# Antibody substitutions against signal recognition particle 9 kDa protein

Target, signal recognition particle 9 kDa protein: MVNIVSWDEFSKQAEELYLSDPSKARFTMKFREADAAVVLKMTDDAKCLKYLGTTSRDVKRAEKFCSLIMKHMAS

Starting antibody Fv, each chain numbered sequentially: VH: QVQLVQSGAEVKKPGASVKVSCKASGYNLGDSVINWVRQAPGQGLEWMGWIAADYDFTDYAQKVQGRVTMTADTSTSTAYMDLRSLRSDDTAVYYCARRRFSLKGGIFDVWGQGTTVTVSS VL: DIVMTQTPLSLSVTPGQPASISCKSSQSDDDDDDDLVLYWYLQKPGQPPQLLIYEASNRASGVPDRFSGSGSGTDFTLKISRVEAEDVGIYYCMQQEDSRLTFGQGTKVEIK

The predicted pose of the binder on its target:
């Protein structure tokens, strides 16, 4: 489990992890029930990258990242 | 009533360590990010780091990296800031502050009363 | 490292007159969203800071409407439409980036 506090570093490493083996990579985005924190996770079951988003800017970043991963999945 | 109550004043010598506590009441500590901010006498506010207890996330300011450890015990609803290898320029009032998780951005709405740490020989 | 620059550093205001405080971030343009996550605080003597404005323009609960925040990109302004005696203290802007916080150096507001 690698907790990454920089968005730029998380997004870079998470995309790289996904592209290295898309068949093993799993991306999840979870909202915290209380005050709506967003947790992004990318894992291949050996390596696990995690980012905690707690602002409206982080929500925008997460949406853009989800779109990027979904484009990779469709290609 | 949501509160952050900090431990009392500390007097330390250079080279010692100090551990300041911040007890949360009126809400679940795991639902927030606790930031630590200090203020030297006559100076501005300086961020030291934060902890998100339920997520095991911490991040520290570069100036104190390697000398600070932030922890939390959700069973006692208490966050801790441990500053080691104290120097005279660590003399300050240390605050804990809650940032609530919010999709509209973090809200730093509750501050502890402050803990005065004096480092003198 | 990000530097937040406040101007002026000190402000002496006649009661009932407006005040304006500027906050400028040194943050890079690369990969920035439209807005920084910016906050304004007031610290009265002997007290912890109290939140006035979050996310550049939203007033915190219980904050009078004479306080307003504006700005985008790297340039932000706090305005007090009519300064009152209770508004005396030191005002700080604060930027949040990747959950890291950076405070401006503070603006002392006094009544003439």
């Amino acid at each position: 489990m690698v907790n990454i506090v920089s968005w730029d570093e998380f997004s870079k490493q998470a995309e790289e992890l996904y592209l290295s083996d898309p068949s093993k990579a799993r991306f999840t985005m979870k909202f915290r029930e209380a005050d709506a924190a967003v947790v992004l996770k990318m894992t291949d079951d050996a390596k696990c990258l995690k980012y905690l988003g707690t602002t409206s800017r982080d929500v925008k970043r997460a949406e853009k990242f989800c779109s990027l991963i979904m484009k990779h999945m469709a290609s | 009533q949501v509160q952050l109550v900090q431990s009392g004043a500390e007097v330390k010598k250079p080279g010692a360590s100090v551990k300041v506590s911040c007890k949360a009441s009126g809400y679940n500590l795991g639902d927030s990010v606790i930031n630590w901010v200090r203020q030297a006498p006559g100076q501005g506010l300086e961020w030291m780091g934060w902890i998100a207890a339920d997520y095991d996330f911490t991040d520290y300011a570069q100036k104190v990296q390697g000398r600070v450890t932030m922890t939390a015990d959700t069973s006692t609803s208490t966050a801790y800031m441990d500053l080691r290898s104290l120097r005279s320029d660590d003399t300050a009032v240390y605050y804990c502050a809650r940032r609530r998780f919010s999709l509209k951005g973090g809200i730093f709405d509750v501050w502890g009363q402050g803990t005065t740490v004096t480092v003198s020989s | 490292d990000i530097v937040m620059t406040q101007t002026p550093l000190s402000l002496s205001v006649t009661p009932g007159q407006p005040a304006s405080i500027s906050c400028k971030s040194s943050q890079s343009d690369d990969d920035d969203d439209d807005d920084l996550v910016l906050y304004w605080y007031l610290q009265k003597p002997g007290q912890p800071p109290q939140l006035l404005i979050y996310e550049a323009s939203n007033r915190a609960s219980g904050v009078p409407d004479r306080f307003s925040g504006s700005g985008s990109g790297t340039d932000f302004t706090l305005k007090i439409s009519r300064v009152e005696a209770e508004d005396v203290g030191i005002y700080y802007c604060m930027q949040q980036e990747d959950s890291r916080l950076t405070f401006g150096q503070g603006t002392k507001v006094e009544i003439k």

All structures and binding changes here are computed predictions, not measurements.

## Step 1: heavy G30→L and S102→V, light D35→S

Do these substitutions enhance predicted binding?

Result: No, it is diminished. Heavy L30 gains a backbone hydrogen bond to target R32, but heavy Y55 loses its hydrogen bond to that arginine. Heavy V102 and light S35, like their predecessors, only graze the target. No single cause is isolated, and the starting design remains the parent, the best so far.

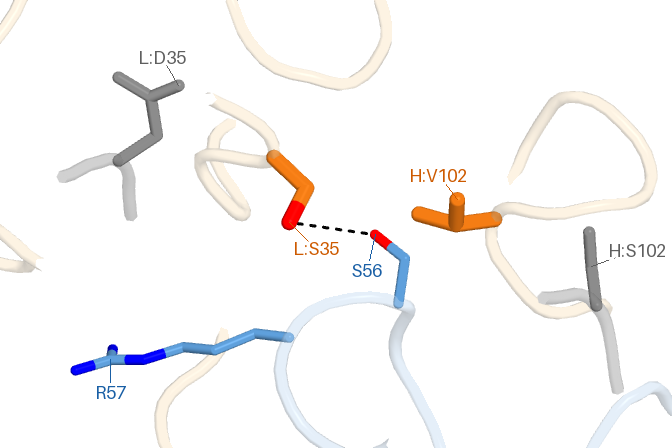
Heavy S102→V and light D35→S near target S56 and R57, with the old binder overlaid on the new pose, old side chains gray, new ones orange and target residues blue. Throughout, dashed lines are the polar contacts of just the one model drawn; only those that persist from model to model count as bonds in the text.

## Step 2: heavy D54→G and G105→S

Is this pair bad news for binding?

Result: Neither good nor bad, as predicted, so the parent stays. Glycine gives up heavy D54's salt bridge to target R32, and heavy S105 remains marginal. Heavy L103 also loses contacts with target F31, A36 and S56. The contacts do not explain why these losses cost so little.

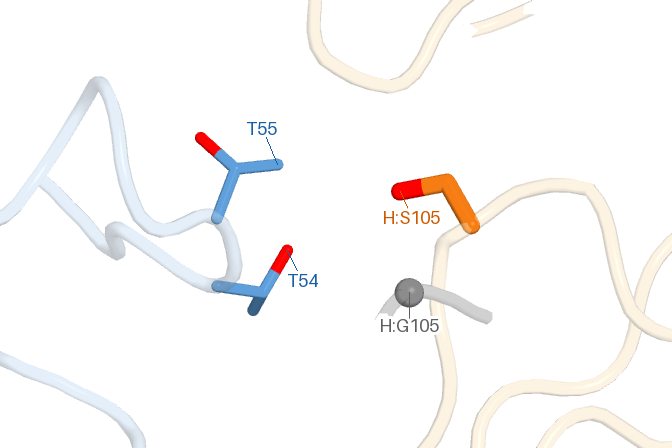
Heavy G105→S near target T54 and T55, with the old binder overlaid.

## Step 3: heavy R99→S, light L36→K

These substitutions would impair recognition. True?

Result: True, predicted recognition is impaired, and the parent stays. Short serine loses heavy R99's hydrogen bond to target T54. Light L36 brushes target R57, whereas lysine makes no lasting contact. The lost bond or repulsion between lysine and arginine could be responsible.

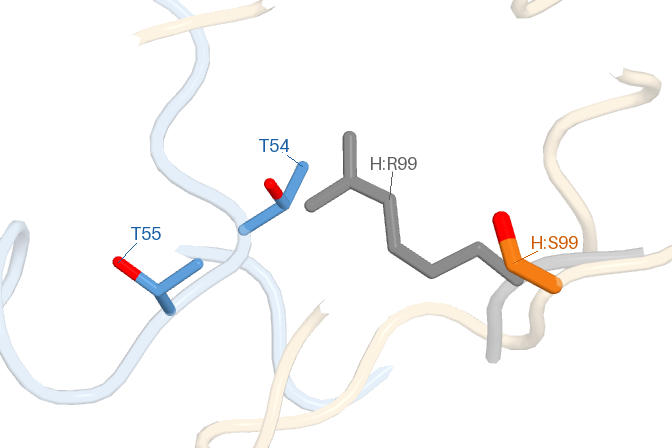
Heavy R99→S near target T54 and T55.

## Step 4: light D35→Y and V37→I

Would I regret ordering this pair?

Result: No, predicted binding improves, and this becomes the parent. Light D35 hardly reaches target R57, but tyrosine lies against it and adds a backbone hydrogen bond. Light I37 keeps valine's contact with target R57 but not T55. Arginine's long side chain offers a packing surface as well as a charge, which may explain the gain.

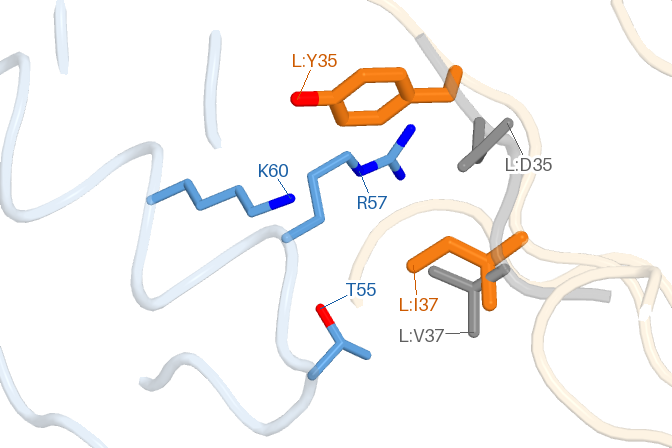
Light D35→Y and V37→I with target T55, R57 and K60.

## Step 5: heavy D59→F, light D33→Y

Is this pair expected to enhance or reduce affinity?

Result: It is expected to reduce it greatly, and is dropped. Heavy position 59 rests on target V5 either way. Light D33 forms a salt bridge with target K64, while tyrosine merely packs against K60 and K64. These helix lysines plausibly prefer an acidic partner.

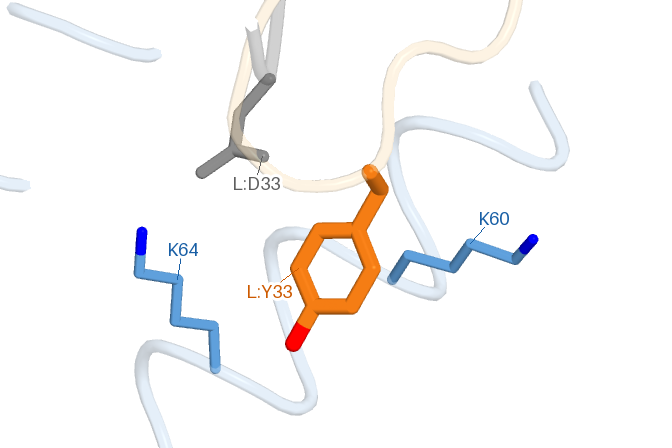
Light D33→Y by target K60 and K64, with the old binder overlaid.

## Step 6: heavy D31→I and V33→P

Is binding enhanced in this variant?

Result: Yes, predicted binding is enhanced, and both substitutions carry forward. Heavy position 31 has no stable contact before or after, and heavy P33 only skims target T54. Heavy Y55 gains packing against target D35. Proline may restrain the loop helpfully, but the direct contacts explain little.

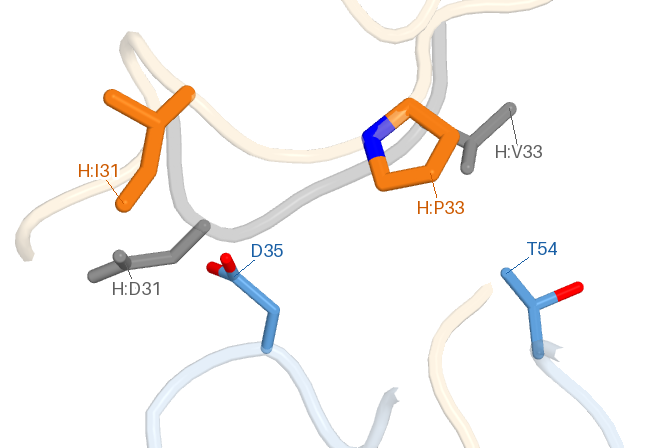
Heavy D31→I and V33→P near target D35 and T54, with the old binder overlaid.

## Step 7: heavy K104→D, light Q96→H

May I ask whether these are bad news for binding?

Result: Yes, very bad news in the prediction, so the parent stays. Light H96 packs against target T55, which glutamine only brushes. Heavy position 104 has no lasting contact with either charge, yet nearby heavy R100 and L103 lose their packing against target D35 and F31, respectively. The charge reversal may disturb CDR-H3.

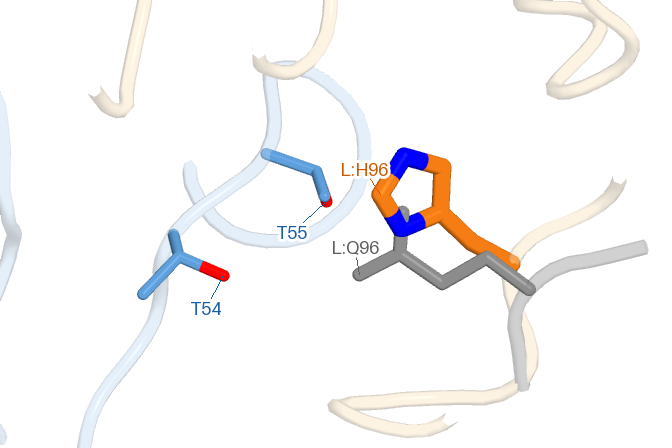
Light Q96→H beside target T54 and T55.

## Step 8: light A56→V and Q96→H

This pair would impair recognition. True?

Result: True, modelled recognition is severely impaired, and the pair is dropped. Light H96 again meets target T55, while light position 56 stays off the interface. Heavy Y55 and R100 stop packing against target D35, and light D98 loses a hydrogen bond to target Y51. The damage looks indirect and cannot be assigned to either substitution.

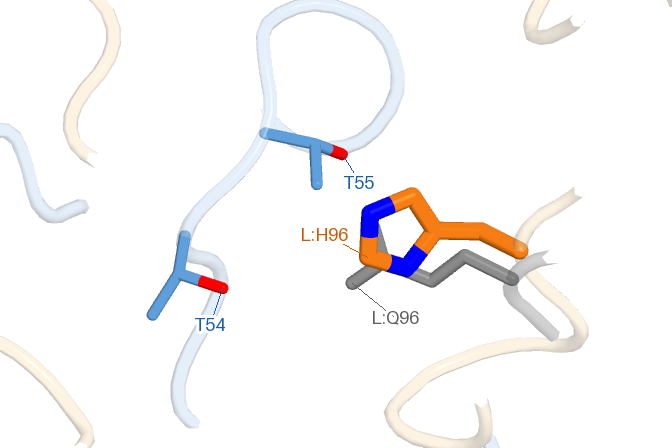
Light Q96→H with target T54 and T55.

## Step 9: heavy F57→I, light D29→Q

Would I regret ordering these, binding-wise?

Result: Probably; predicted binding gets far worse, so the parent stays. Heavy F57 spreads its ring across target N3, V5, K50, Y51 and L52, whereas isoleucine reaches only N3 and L52. Light position 29 goes from no stable contact to grazing target R57. Losing the broad aromatic surface is the likelier cause.

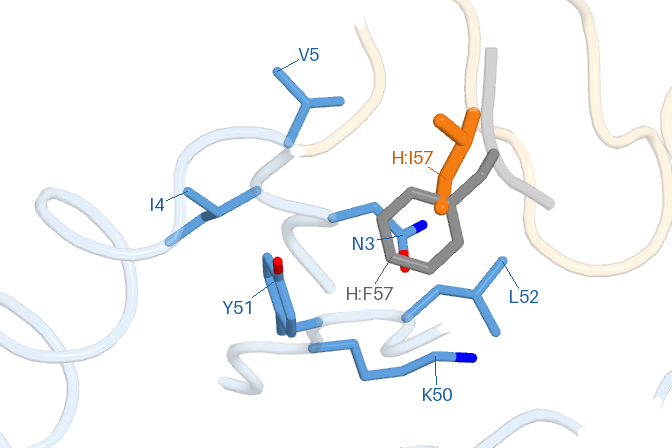
Heavy F57→I among target N3, V5, K50, Y51 and L52.

## Step 10: light D29→L and I37→P

Should this pair raise or lower affinity?

Result: It is expected to lower it sharply, and is not kept. Light position 29 makes no stable contact either way, and proline largely gives up light I37's packing against target R57. The pose shifts, and heavy-chain contacts with target V5, F31 and D35 are lost. Proline's rigid backbone may distort CDR-L1.

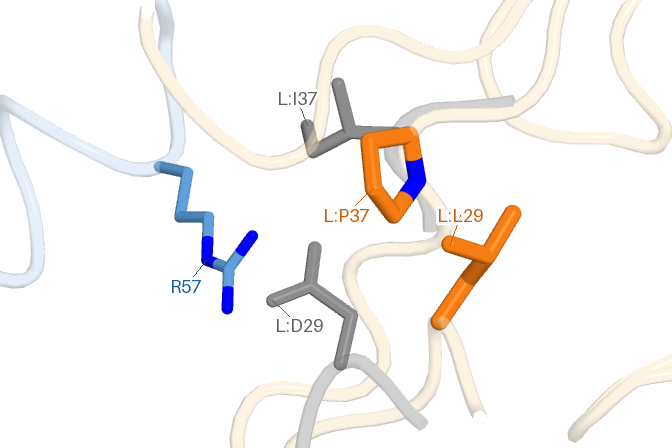
Light I37→P and D29→L with target R57.

## Step 11: heavy F108→R, light I37→Q and Q96→H

Does this trio enhance binding?

Result: Yes, predicted binding is enhanced, making this the parent. Light Q37 packs against target T55 as well as R57, and light H96 also meets T55. Glutamine's flexible, polar side chain may suit these polar neighbours. Heavy position 108 stays off the target, but heavy F101 and L103 gain hydrophobic contacts with target F31 and V59, respectively. Light Q96→H also appears in two much poorer variants, so its companions evidently matter.

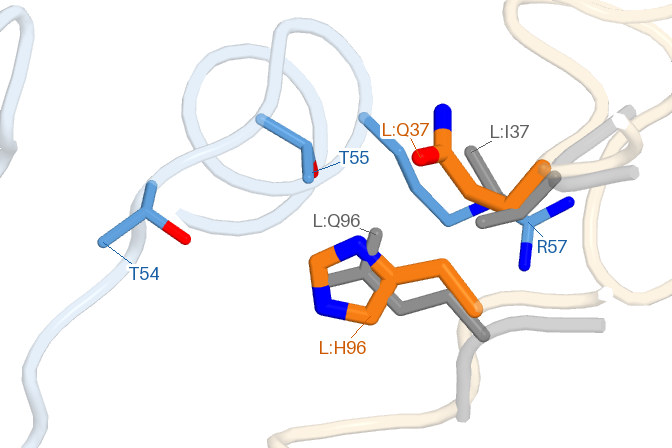
Light I37→Q and Q96→H with target T54, T55 and R57.

## Step 12: heavy L29→W and Y55→E, light D32→Q

Are these substitutions bad news for binding?

Result: Yes, predicted binding falls steeply, and the parent stays. Heavy E55 forms salt bridges with target K30 and K50, but gives up tyrosine's packing against R32, D35 and L52. Light Q32 loses aspartate's salt bridges to target K60 and K64, and heavy W29 loses leucine's faint contacts. The new charge pairs apparently cannot offset these changes.

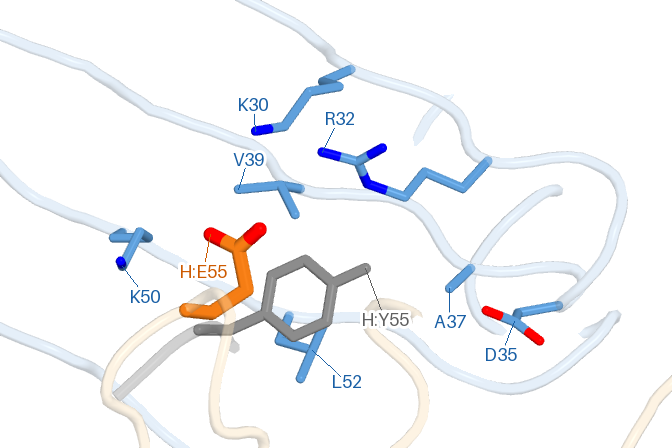
Heavy Y55→E among target K30, R32, D35, V39, K50 and L52.

## Step 13: heavy R100→D, light D34→G

These changes would impair recognition. True?

Result: True, computed recognition weakens, and neither is kept. Heavy R100 hydrogen-bonds to the backbone of target A34 and lies against D35 and A36. Aspartate keeps only faint contact and brings a like charge toward target D35. Glycine removes light D34's salt bridge to target K60. Either loss could account for the decline.

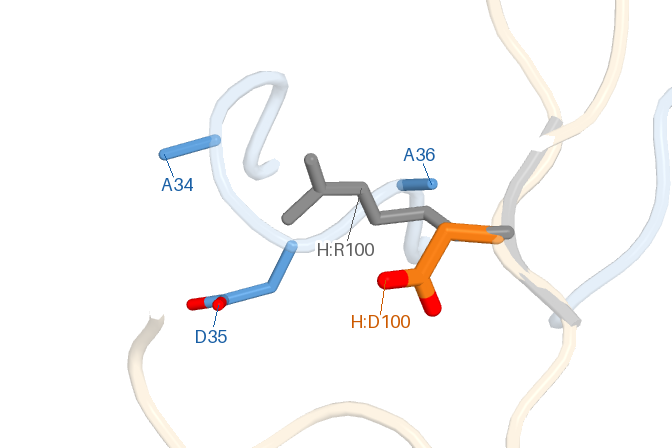
Heavy R100→D beside target A34, D35 and A36.

## Step 14: heavy P33→L, light Y35→L

Is this a pair I'd regret ordering?

Result: Not really; predicted binding is about unchanged, and the parent stays. Heavy L33 keeps proline's contact with target T54 and adds D35. Light L35 reproduces tyrosine's packing against target S56, R57 and K60, along with its backbone hydrogen bond. An aromatic ring seems unnecessary here.

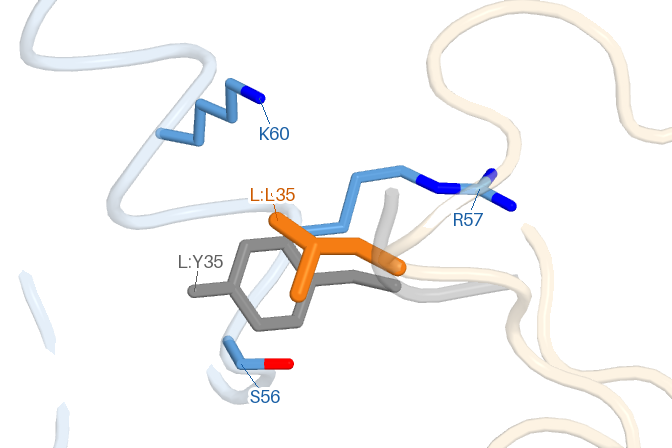
Light Y35→L against target S56, R57 and K60.

## Step 15: light D29→Q and D98→Q

Is this pair expected to be affinity-enhancing or affinity-reducing?

Result: It is expected to be neither, so the parent stays. Light D29's salt bridge to target R57, present in this parent, becomes a hydrogen bond plus packing. Light Q98 loses the salt bridge to target R61, keeps the bond to the W7 backbone, and adds hydrogen bonds to S6 and D8. Neutral polar contacts appear to compensate for the lost charges.

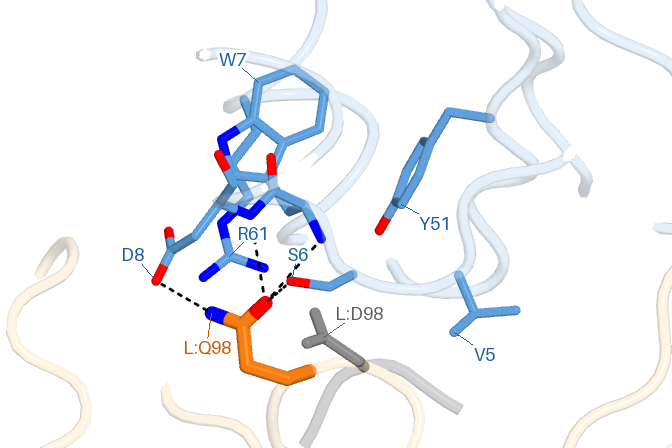
Light D98→Q with target S6, W7, D8 and R61.

## What does this target want from a binder?

The best design comes from step 11 and is predicted to bind far better than the start. It carries heavy D31→I, V33→P and F108→R, and light D35→Y, V37→Q and Q96→H.

Its sequence: VH: QVQLVQSGAEVKKPGASVKVSCKASGYNLGISPINWVRQAPGQGLEWMGWIAADYDFTDYAQKVQGRVTMTADTSTSTAYMDLRSLRSDDTAVYYCARRRFSLKGGIRDVWGQGTTVTVSS VL: DIVMTQTPLSLSVTPGQPASISCKSSQSDDDDDDYLQLYWYLQKPGQPPQLLIYEASNRASGVPDRFSGSGSGTDFTLKISRVEAEDVGIYYCMQHEDSRLTFGQGTKVEIK

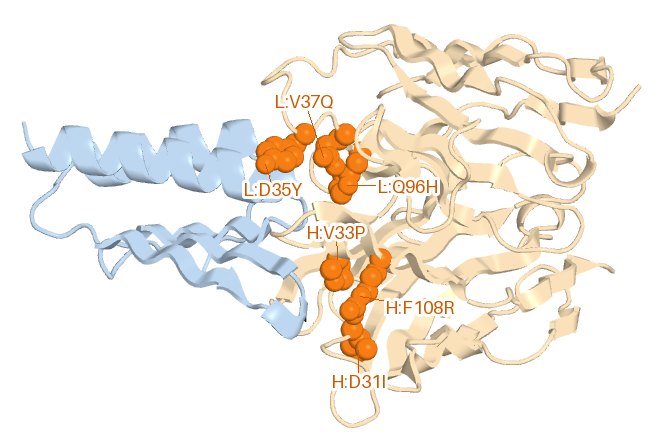
The final complex, with the target pale blue, the binder pale orange and side chains that differ from the start as orange spheres.

Because substitutions come in groups, single-position lessons are inferences. On the heavy chain, the predictions favor aromatic Y55 and F57 over the target's strands around L52, and hydrophobic F101 and L103 against target F31 and V59. Heavy R98 and R100 supply long, basic side chains near target D35.

On the light chain, they favor an acidic CDR-L1, notably D32 and D34, facing the target's basic helix from R57 to K64. Light position 35 suits a sizeable packing residue, tyrosine or leucine. Light Q37 and H96 cover target T55 and are favored in combination with heavy R108, while light positions 29 and 98 can accept aspartate or glutamine.

The predictions disfavor variants that remove the heavy Y55 or F57 rings, shorten heavy R99, put acids at heavy 100 or 104, place proline at light 37, or strip the acids paired with target K60 and K64.